Scientist: How does an antibody grip a surface crowded with carboxylates, which are costly to pull out of water, and broken up by histidines, aromatic rings and prolines? That is the problem at this site on a PPC domain-containing protein from Halobacteria.

The target sequence is: MRTFEGDTGEVVLQLEPGDKALESIEAAIDEHGIDTGYVASGIGSLTQLHIHYVSGYDSFPDFPDEDEEIDEYVKEEAAWEVGSLQGAIADGEPHLHITAFDAEREKMLAGHLEPDSIVHALMEIVIQPIEGVELTRRPEQMDIPMLQER

The starting Fv is: VH: EVQLQQSGPGLVKPSQTLSLTCAISGDSITNDDKIWNWIRQSPSRGLEWLGRTYNFNGGKNDYAVSVKSRITINPDTSKNQFSLQLNSVTPEDTAVYYCARLTLKVRSTYVSVEGIVWGQGTMVTVSS VL: QAVVTQPASVSGSPGQSITISCTGTSSKFSFYKRVSWYQQHPGKAPKLIIYEVSKRPSGISYRFSGSKSGNTASLTISGLQAEDEANYYCSSSATARSFGGGTKVTVL

Folding the sequences together gives this model.
């Protein structure tokens, strides 16, 4: 992975074959001391996509009695074309959504970026710090972590 | 050392209100990093979460759907305690009642229990 | 109403290792980073012994370990001792809102 820092604190990441997308972003956040910010964009390709997405919310906004399956996890090897990667950083913790296309199966997946998403050819990612606010996350309805000011 | 001390009657008649109090020492009910819960346990239903109160997001209460129409949890900052009221009780409400302080690990997409401190438990029997 | 199931009982001799399972009722159920385990001796409140699948709170013996595979989480007690005789509960709830039916551990 290579990183390039702009004058206003922007960080551009160049990921290389075999790099892990989420872990590389987390490492860049730590190295550059980013507490609050966002991933403005990300494009590239993956050999392995690991995501989760919401698959059931029958009791929302109430707290369910525990018979709901909320999240579904998918980890698949393919030639994934990344169409978008974005999200907010609070308390140094990124919450990122990714969209990726598998041309061989003509299949698109979207969801929360998980560890072990592995770069194929490259990724180019832009991280932007936010000044003047400090964000964290706290649980709310159905224990969903929600942004709030620290 | 944080301690939770429960008080309240152990016998309640059907259709009356069950009232319990949890006094906190070694921490504050206003601690923004903690969640304050009532949980009960019976042989037939096992461990059953009833509800919680917390101060982040401007203070809020959440209640289990099964008791939502009958339950109230009240924090009392001046006495550093929180209470449980359960209206219109039946013999099905017979259980050991616990208060509990939860410490959560909060991530971008999930939370988990990182720590929990329990009160001593109060056996409440609902019978005529 | 439980989304997880546990065996009713498990037994072992002093010094042995035992494993308690916690299985989701659906093959798609994921324990990803949200499994916790509680120990309860008779007449006492439950005590958190494992959180986030495999992490121990401060003061919990290394004899207690947790793992998961697919829709099943496991608690392993190594070097079994008489004081380990208790009921053990798993929870898939992020905030201790849902518990398994419990497993009675007997030390022979």
């Amino acid at each position: 992975m290579r990183t390039f820092e702009g004058d206003t604190g922007e960080v551009v990441l160049q990921l290389e074959p075999g790099d892990k997308a989420l872990e590389s972003i987390e490492a860049a956040i730590d190295e550059h001391g980013i507490d609050t910010g966002y991933v403005a964009s990300g494009i590239g390709s993956l050999t392995q996509l690991h995501i989760h997405y919401v698959s059931g919310y029958d009791s929302f906004p109430d707290f369910p009695d525990e018979d709901e399956e909320i999240d579904e996890y998918v980890k698949e090897e393919a030639a994934w074309e990344v169409g978008s990667l974005q999200g907010a950083i609070a308390d140094g913790e990124p919450h990122l959504h990714i969209t990726a296309f598998d041309a061989e199966r003509e299949k698109m997946l979207a969801g929360h970026l998980e560890p072990d998403s592995i770069v194929h050819a490259l990724m180019e990612i832009v991280i932007q710090p936010i000044e003047g606010v400090e964000l964290t996350r706290r649980p709310e309805q159905m224990d969903i972590p929600m942004l709030q000011e620290r | 050392e944080v301690q939770l001390q429960q008080s309240g009657p152990g016998l309640v008649k059907p259709s009356q209100t069950l009232s319990l109090t949890c006094a906190i020492s070694g921490d504050s009910i206003t601690n923004d990093d903690k969640i304050w819960n009532w949980i009960r346990q019976s042989p037939s239903r096992g461990l059953e979460w009833l509800g919680r109160t917390y101060n982040f997001n401007g203070g809020k209460n959440d209640y289990a759907v099964s008791v939502k129409s009958r339950i109230t949890i009240n924090p009392d900052t001046s006495k550093n305690q929180f209470s449980l009221q359960l209206n219109s009780v039946t013999p099905e409400d017979t259980a050991v009642y616990y208060c509990a302080r939860l410490t959560l690990k909060v991530r971008s997409t999930y939370v988990s229990v990182e720590g929990i401190v329990w009160g001593q438990g109060t056996m409440v029997t609902v019978s005529s | 109403q439980a989304v997880v199931t546990q065996p009713a009982s498990v037994s072992g001799s002093p010094g042995q290792s035992i494993t308690i399972s916690c299985t989701g009722t659906s093959s798609k159920f994921s324990f990803y980073k949200r499994v916790s385990w509680y120990q309860q001796h008779p007449g006492k409140a439950p005590k958190l012994i494992i959180y986030e699948v495999s992490k121990r709170p401060s003061g919990i013996s290394y004899r207690f370990s947790g793992s998961k595979s697919g829709n099943t989480a496991s608690l392993t007690i190594s070097g079994l001792q008489a004081e380990d005789e208790a009921n053990y509960y798993c929870s898939s709830s992020a905030t201790a809102r849902s518990f398994g039916g419990g497993t009675k551990v007997t030390v022979l």

Colleague: Every structure and binding outcome here is computed, and none is measured. Numbering runs sequentially along each chain. Antibody residues carry the label heavy or light, and unlabelled residues are the target's. The template is the best design so far.

Scientist: The first round is heavy T109D, in CDR-H3, where the threonine rests against H52, H95 and H112. Does it damage the interface?

Colleague: No, predicted binding holds, and the template stays. The aspartate keeps H52 and H112, loses H95 and sits near the like-charged E114. The histidines seem to tolerate an acid without rewarding it.

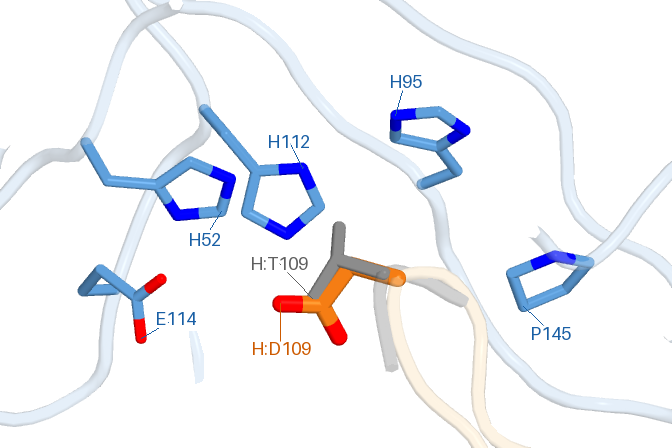
Heavy T109D near H52, H95, H112 and E114, with the old side chain gray, the new one orange and target residues blue. Dashes in these pictures mark polar contacts in a single prediction; the discussion ignores those that don't recur across predictions.

Scientist: Light R97, in CDR-L3, touches F63, hydrogen-bonds to the P64 backbone and pairs with D143. How does light R97Y alter recognition?

Colleague: Predicted recognition is about the same, so the edit is not kept. Tyrosine lies against F63, P64 and E66, while light A94 meets D143. The added packing may offset the lost polar bonds.

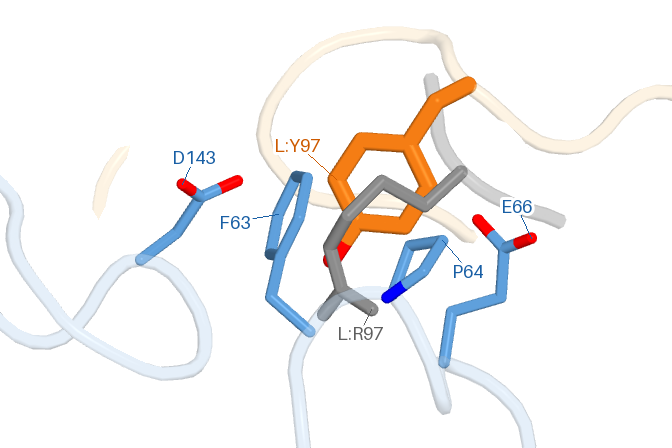
Light R97Y with F63, P64, E66 and D143.

Scientist: Heavy I35, in CDR-H1, has no lasting contact. Does heavy I35M tighten or loosen the modelled complex?

Colleague: Neither, and the template stands. Methionine reaches P139 and heavy D32 gains a salt bridge to R138, but heavy R52 and heavy D62 leave F63. Gains and losses plausibly cancel.

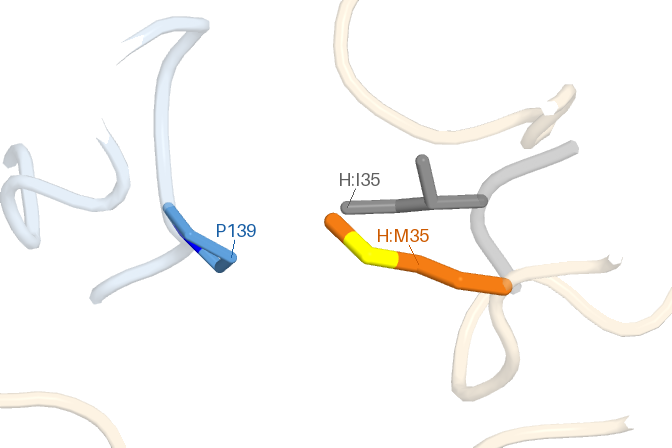
Heavy I35M beside P139.

Scientist: Next come heavy R52M, heavy N57M and heavy S108N. The arginine touches F63 and pairs with D143, the asparagine touches E140, and the serine contacts H95 and bonds to the P94 backbone. Is affinity intact?

Colleague: No, predicted affinity drops sharply, and all are discarded. No reliable binding arrangement emerges. Losing the salt bridge is a candidate cause, but the edits cannot be separated.

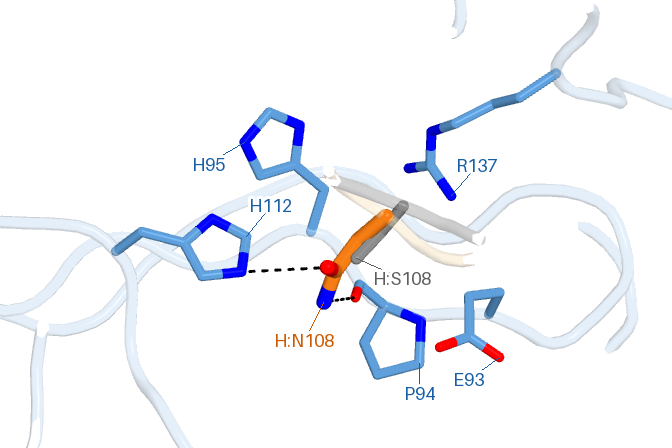
Heavy S108N with E93, P94 and H95.

Scientist: Heavy R52F replaces the same CDR-H2 arginine, and heavy F56Y changes a ring lying on R138 and P139. Does the pair damage the interface?

Colleague: Yes, predicted binding suffers badly, and the template stays. Again the antibody cannot be placed with confidence. Both rounds remove heavy R52, which suggests that a hydrophobic side chain cannot replace its charge beside D143, though neither isolates it.

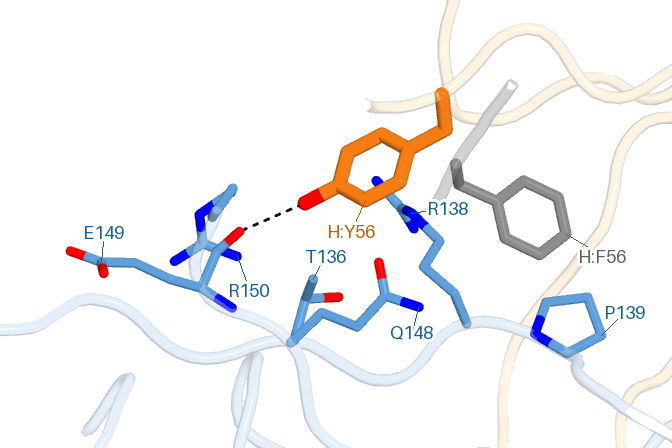
Heavy F56Y with R138, P139 and Q148.

Scientist: How does heavy S108A alone alter recognition, given the serine's contacts with P94 and H95?

Colleague: Predicted recognition improves, and this becomes the template. Alanine keeps the H95 contact and gives up the hydrogen bond. Perhaps that bond never repaid the cost of stripping water from the hydroxyl.

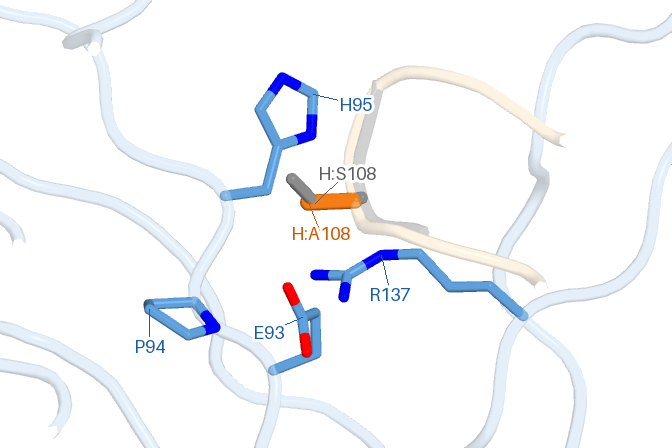
Heavy S108A with P94 and H95.

Scientist: Light Y32, in CDR-L1, touches Y73 and hydrogen-bonds to E114, while light A94 only grazes D143. Do light Y32F and light A94V tighten or loosen the model?

Colleague: They loosen the modelled complex and are dropped. Phenylalanine holds no lasting contact, and valine presses on D143. The missing hydroxyl may have anchored the ring, or the carboxylate may be poorly served by a greasy neighbour.

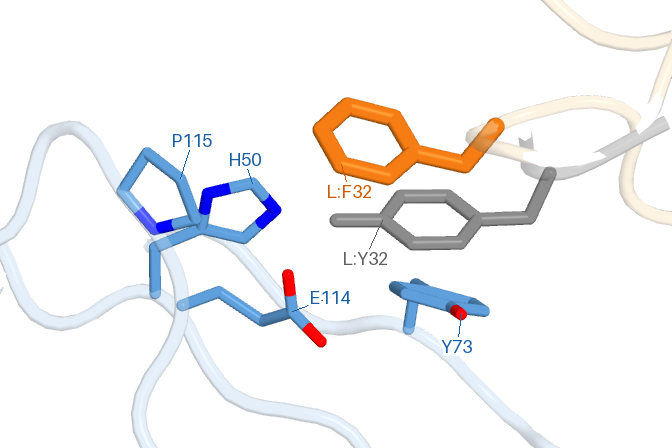
Light Y32F with Y73 and E114.

Scientist: Now heavy I35Y, heavy L102Y and light R34Y. The two heavy residues have no stable contact, and the arginine pairs with E69. Is affinity intact?

Colleague: Predicted affinity actually increases, and all three enter the template. Heavy Y35 lies on P139 and hydrogen-bonds to D143, heavy Y102 stays clear of the target, and light Y34 just brushes Y73. Light K28 gains E72 and the D71 backbone, and light F31 meets Y73, although heavy D33 loses R138. Tyrosine at heavy 35 offers a bond that methionine did not, an appealing explanation, but the credit belongs to the group.

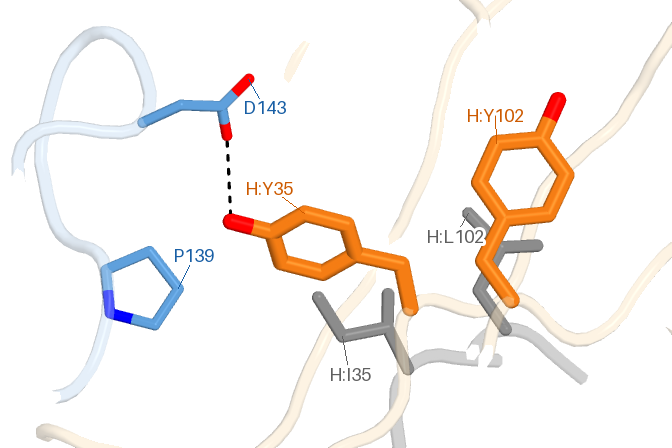
Heavy I35Y and heavy L102Y with P139 and D143.

Scientist: Light S93, in CDR-L3, does not engage the target. Does light S93D damage the interface?

Colleague: No, binding likely holds, and the template is unchanged. The aspartate makes no contact either. Light R97 loses its salt bridge to D143, which again looks dispensable.

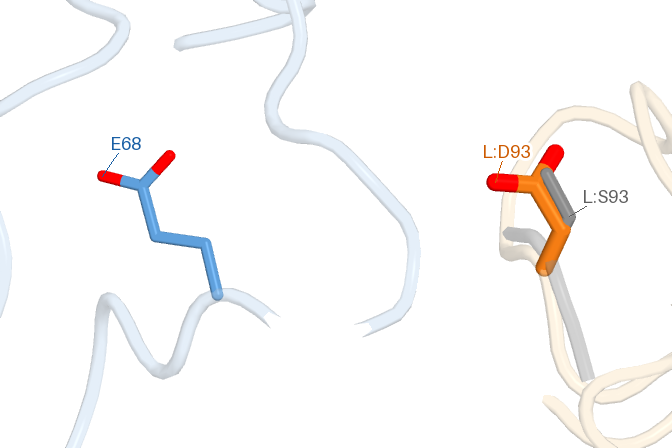
Light S93D near E68.

Scientist: Heavy V111 rests on P139, and light K28 holds E72 and the D71 backbone. How do heavy V111S and light K28H alter recognition?

Colleague: Predicted recognition worsens greatly, so neither is kept. Serine only skims P139 and P145. Histidine bonds to E69, E72 and the D71 backbone, but without a salt bridge, and heavy Y35 loses its bond to D143. The extra hydrogen bonds apparently cannot make up for lost charge or thinner cover on the proline.

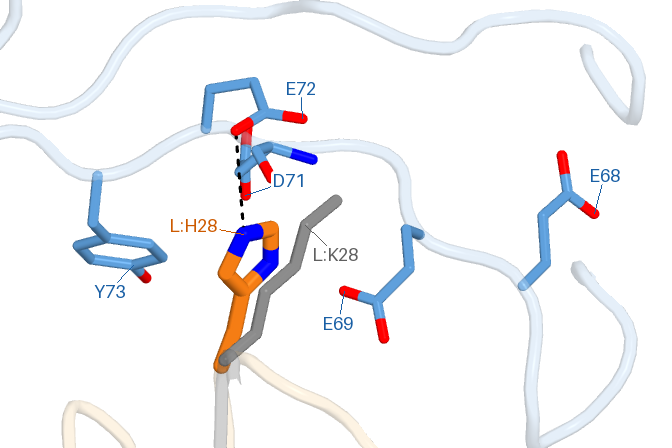
Light K28H with E69, D71, E72 and Y73.

Scientist: Heavy L104 also sits on P139, while light Y34 brushes Y73. Do heavy L104H and light Y34V tighten or loosen the model?

Colleague: They loosen the modelled complex considerably and are set aside. Histidine hardly reaches P139, and valine has no lasting contact. Heavy F56 also leaves P139, and heavy Y35 swaps its D143 bond for one to the P139 backbone. The proline probably prefers nonpolar company, though the light edit may contribute.

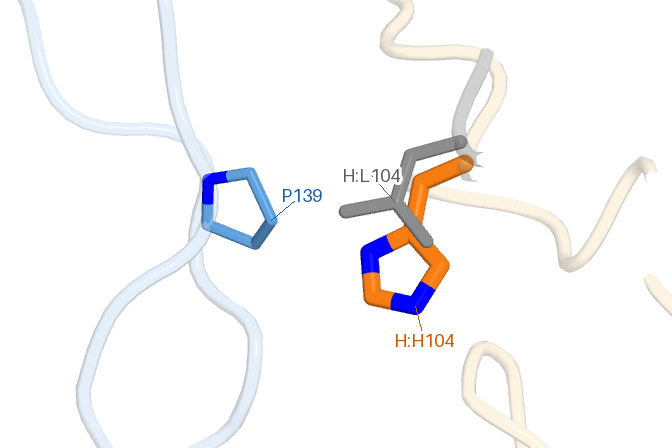
Heavy L104H beside P139.

Scientist: Heavy N55, in CDR-H2, has no regular partner on the target. Does heavy N55Y leave affinity intact?

Colleague: No, predicted affinity drops, and the template stays. Tyrosine finds no partner either, yet heavy Y35 loses its D143 bond and heavy F56 leaves P139. The effect looks indirect, perhaps through the shape of the loop.

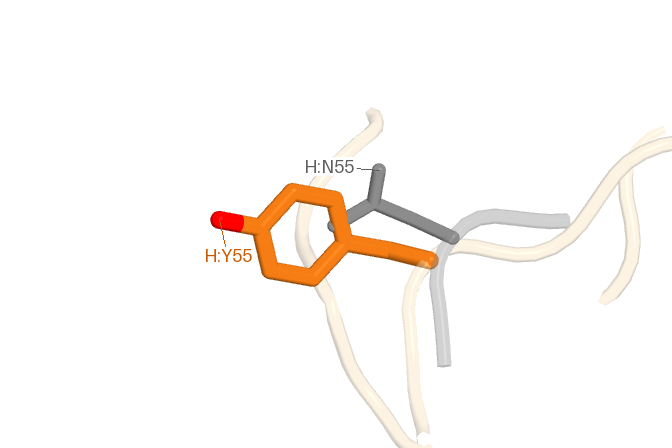
Heavy N55Y, with no target residue close enough to draw.

Scientist: Take heavy Y54S, heavy F56Y and light Y32R. In the template, those residues respectively graze E140, lie on P139 and graze Y73. Do the edits damage the interface?

Colleague: Yes, binding likely suffers, and they are not adopted. Serine makes no contact, the new tyrosine meets R138 and the P139 backbone, and arginine pairs with E69 and bonds to the D71 backbone. But the antibody shifts, breaking heavy Y35's bond to D143 and heavy L104's contact with P139. That cost may outweigh the new salt bridge.

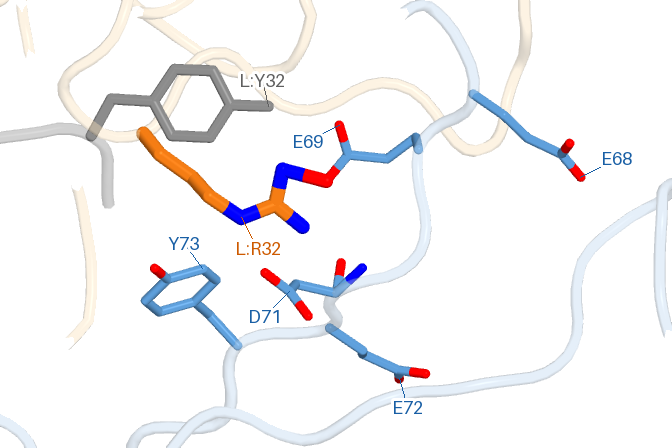
Light Y32R with E69, D71 and Y73.

Scientist: How do heavy Y54L, heavy K60L and heavy T109R alter recognition? The tyrosine and lysine lightly touch E140 and Q141 respectively, and the threonine sits among the histidines.

Colleague: Predicted recognition worsens, and the template remains. Heavy L54 skims P139 and E140, and heavy L60 contacts E140. Arginine reaches D71 for a salt bridge but leaves H95. The antibody shifts, and heavy R107 loses E93. The long arginine may fit poorly, though the leucines could also be responsible.

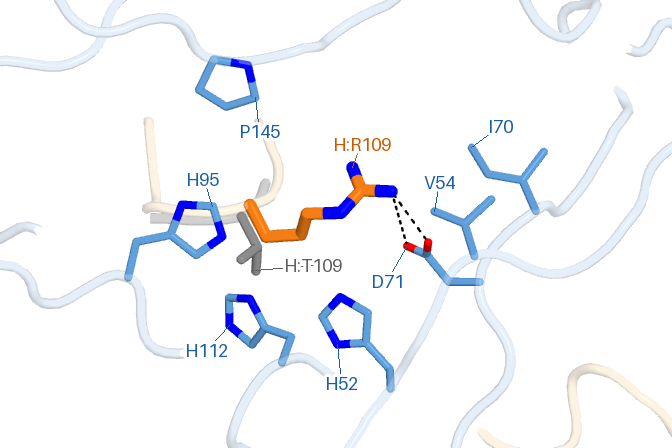
Heavy T109R with H52, D71, H95 and H112.

Scientist: What about heavy Y35D, replacing the ring that meets P139 and D143, with heavy T109S among the histidines? Is the model tighter or looser?

Colleague: The modelled complex is much looser, and both are dropped. Aspartate has no lasting contact, and serine keeps only H112. Both lose packing, and an acid near D143 would plausibly be repelled.

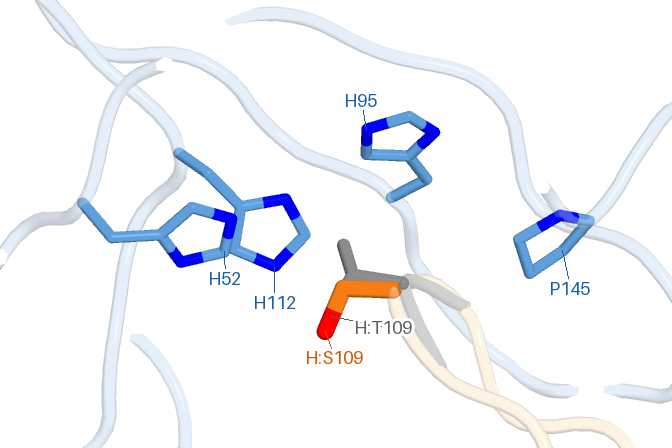
Heavy T109S with H52, H95 and H112.

Scientist: Heavy K34, in CDR-H1, makes no stable contact, and heavy K60 grazes Q141. Do heavy K34Y and heavy K60T leave affinity intact?

Colleague: Predicted affinity rises, and both join the template. Neither new residue engages the target. Heavy D33 regains its salt bridge to R138, and heavy Y54 settles on P139 as heavy F56 leaves it. The loops may have readjusted, but the contacts do not clearly explain the gain.

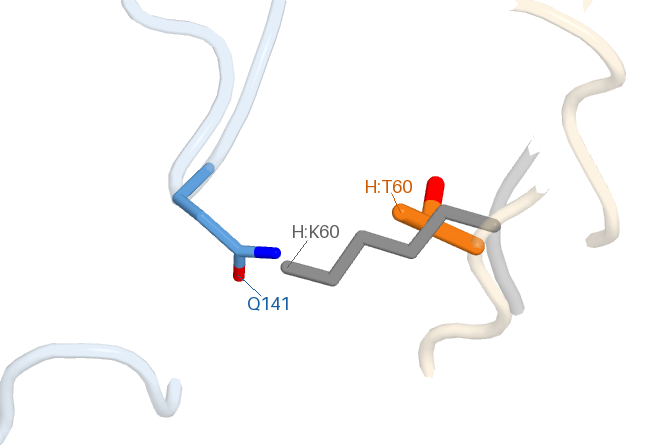
Heavy K60T near Q141.

Scientist: Heavy G58 has no lasting contact, while light K33 pairs with E114. Do heavy G58S and light K33D damage the interface?

Colleague: Yes, predicted binding suffers severely, and the template stands. Serine adds no contact, aspartate only skims Y73, and heavy Y54 leaves P139. Reversing the charge opposite E114 is the likely cause, although replacing glycine could also strain CDR-H2.

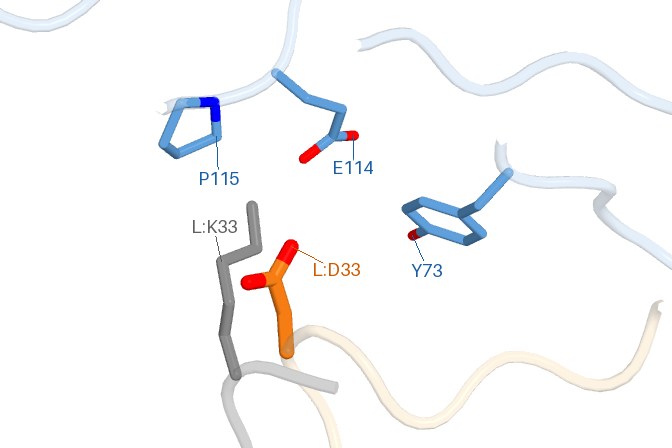
Light K33D with Y73 and E114.

Scientist: Which design comes out best overall?

Colleague: The one carrying heavy K34Y, heavy I35Y, heavy K60T, heavy L102Y, heavy S108A and light R34Y. It is predicted to bind far better than the start, with moderate confidence in its interface.

Its sequence is: VH: EVQLQQSGPGLVKPSQTLSLTCAISGDSITNDDYYWNWIRQSPSRGLEWLGRTYNFNGGTNDYAVSVKSRITINPDTSKNQFSLQLNSVTPEDTAVYYCARYTLKVRATYVSVEGIVWGQGTMVTVSS VL: QAVVTQPASVSGSPGQSITISCTGTSSKFSFYKYVSWYQQHPGKAPKLIIYEVSKRPSGISYRFSGSKSGNTASLTISGLQAEDEANYYCSSSATARSFGGGTKVTVL

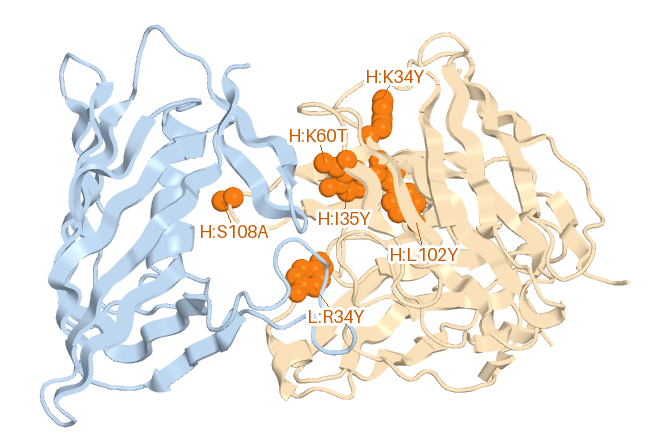
The whole final complex, with the target pale blue, the binder pale orange and side chains that differ from the start as orange spheres.

Scientist: So what does this target want from a binder?

Colleague: The predictions favor nonpolar cover on P139 from heavy L104 and heavy V111, with tyrosine at heavy 35 bridging to D143. They favor positive charges facing specific acids: heavy R52 at D143, light K28 at E69 and E72, and light K33 at E114. Heavy D33 supplies the opposite charge for R138. Against the histidines, compact side chains suit, with alanine at heavy 108 and threonine, or a tolerated aspartate, at heavy 109. F63 accepts arginine or tyrosine from light 97.

They disfavor hydrophobic replacements for heavy R52, polar ones at heavy 104 or heavy 111, acids at heavy 35 or light 33, tyrosine at heavy 55, and new salt bridges that come with a shifted antibody. Most of these preferences rest on grouped edits, so each is an inference.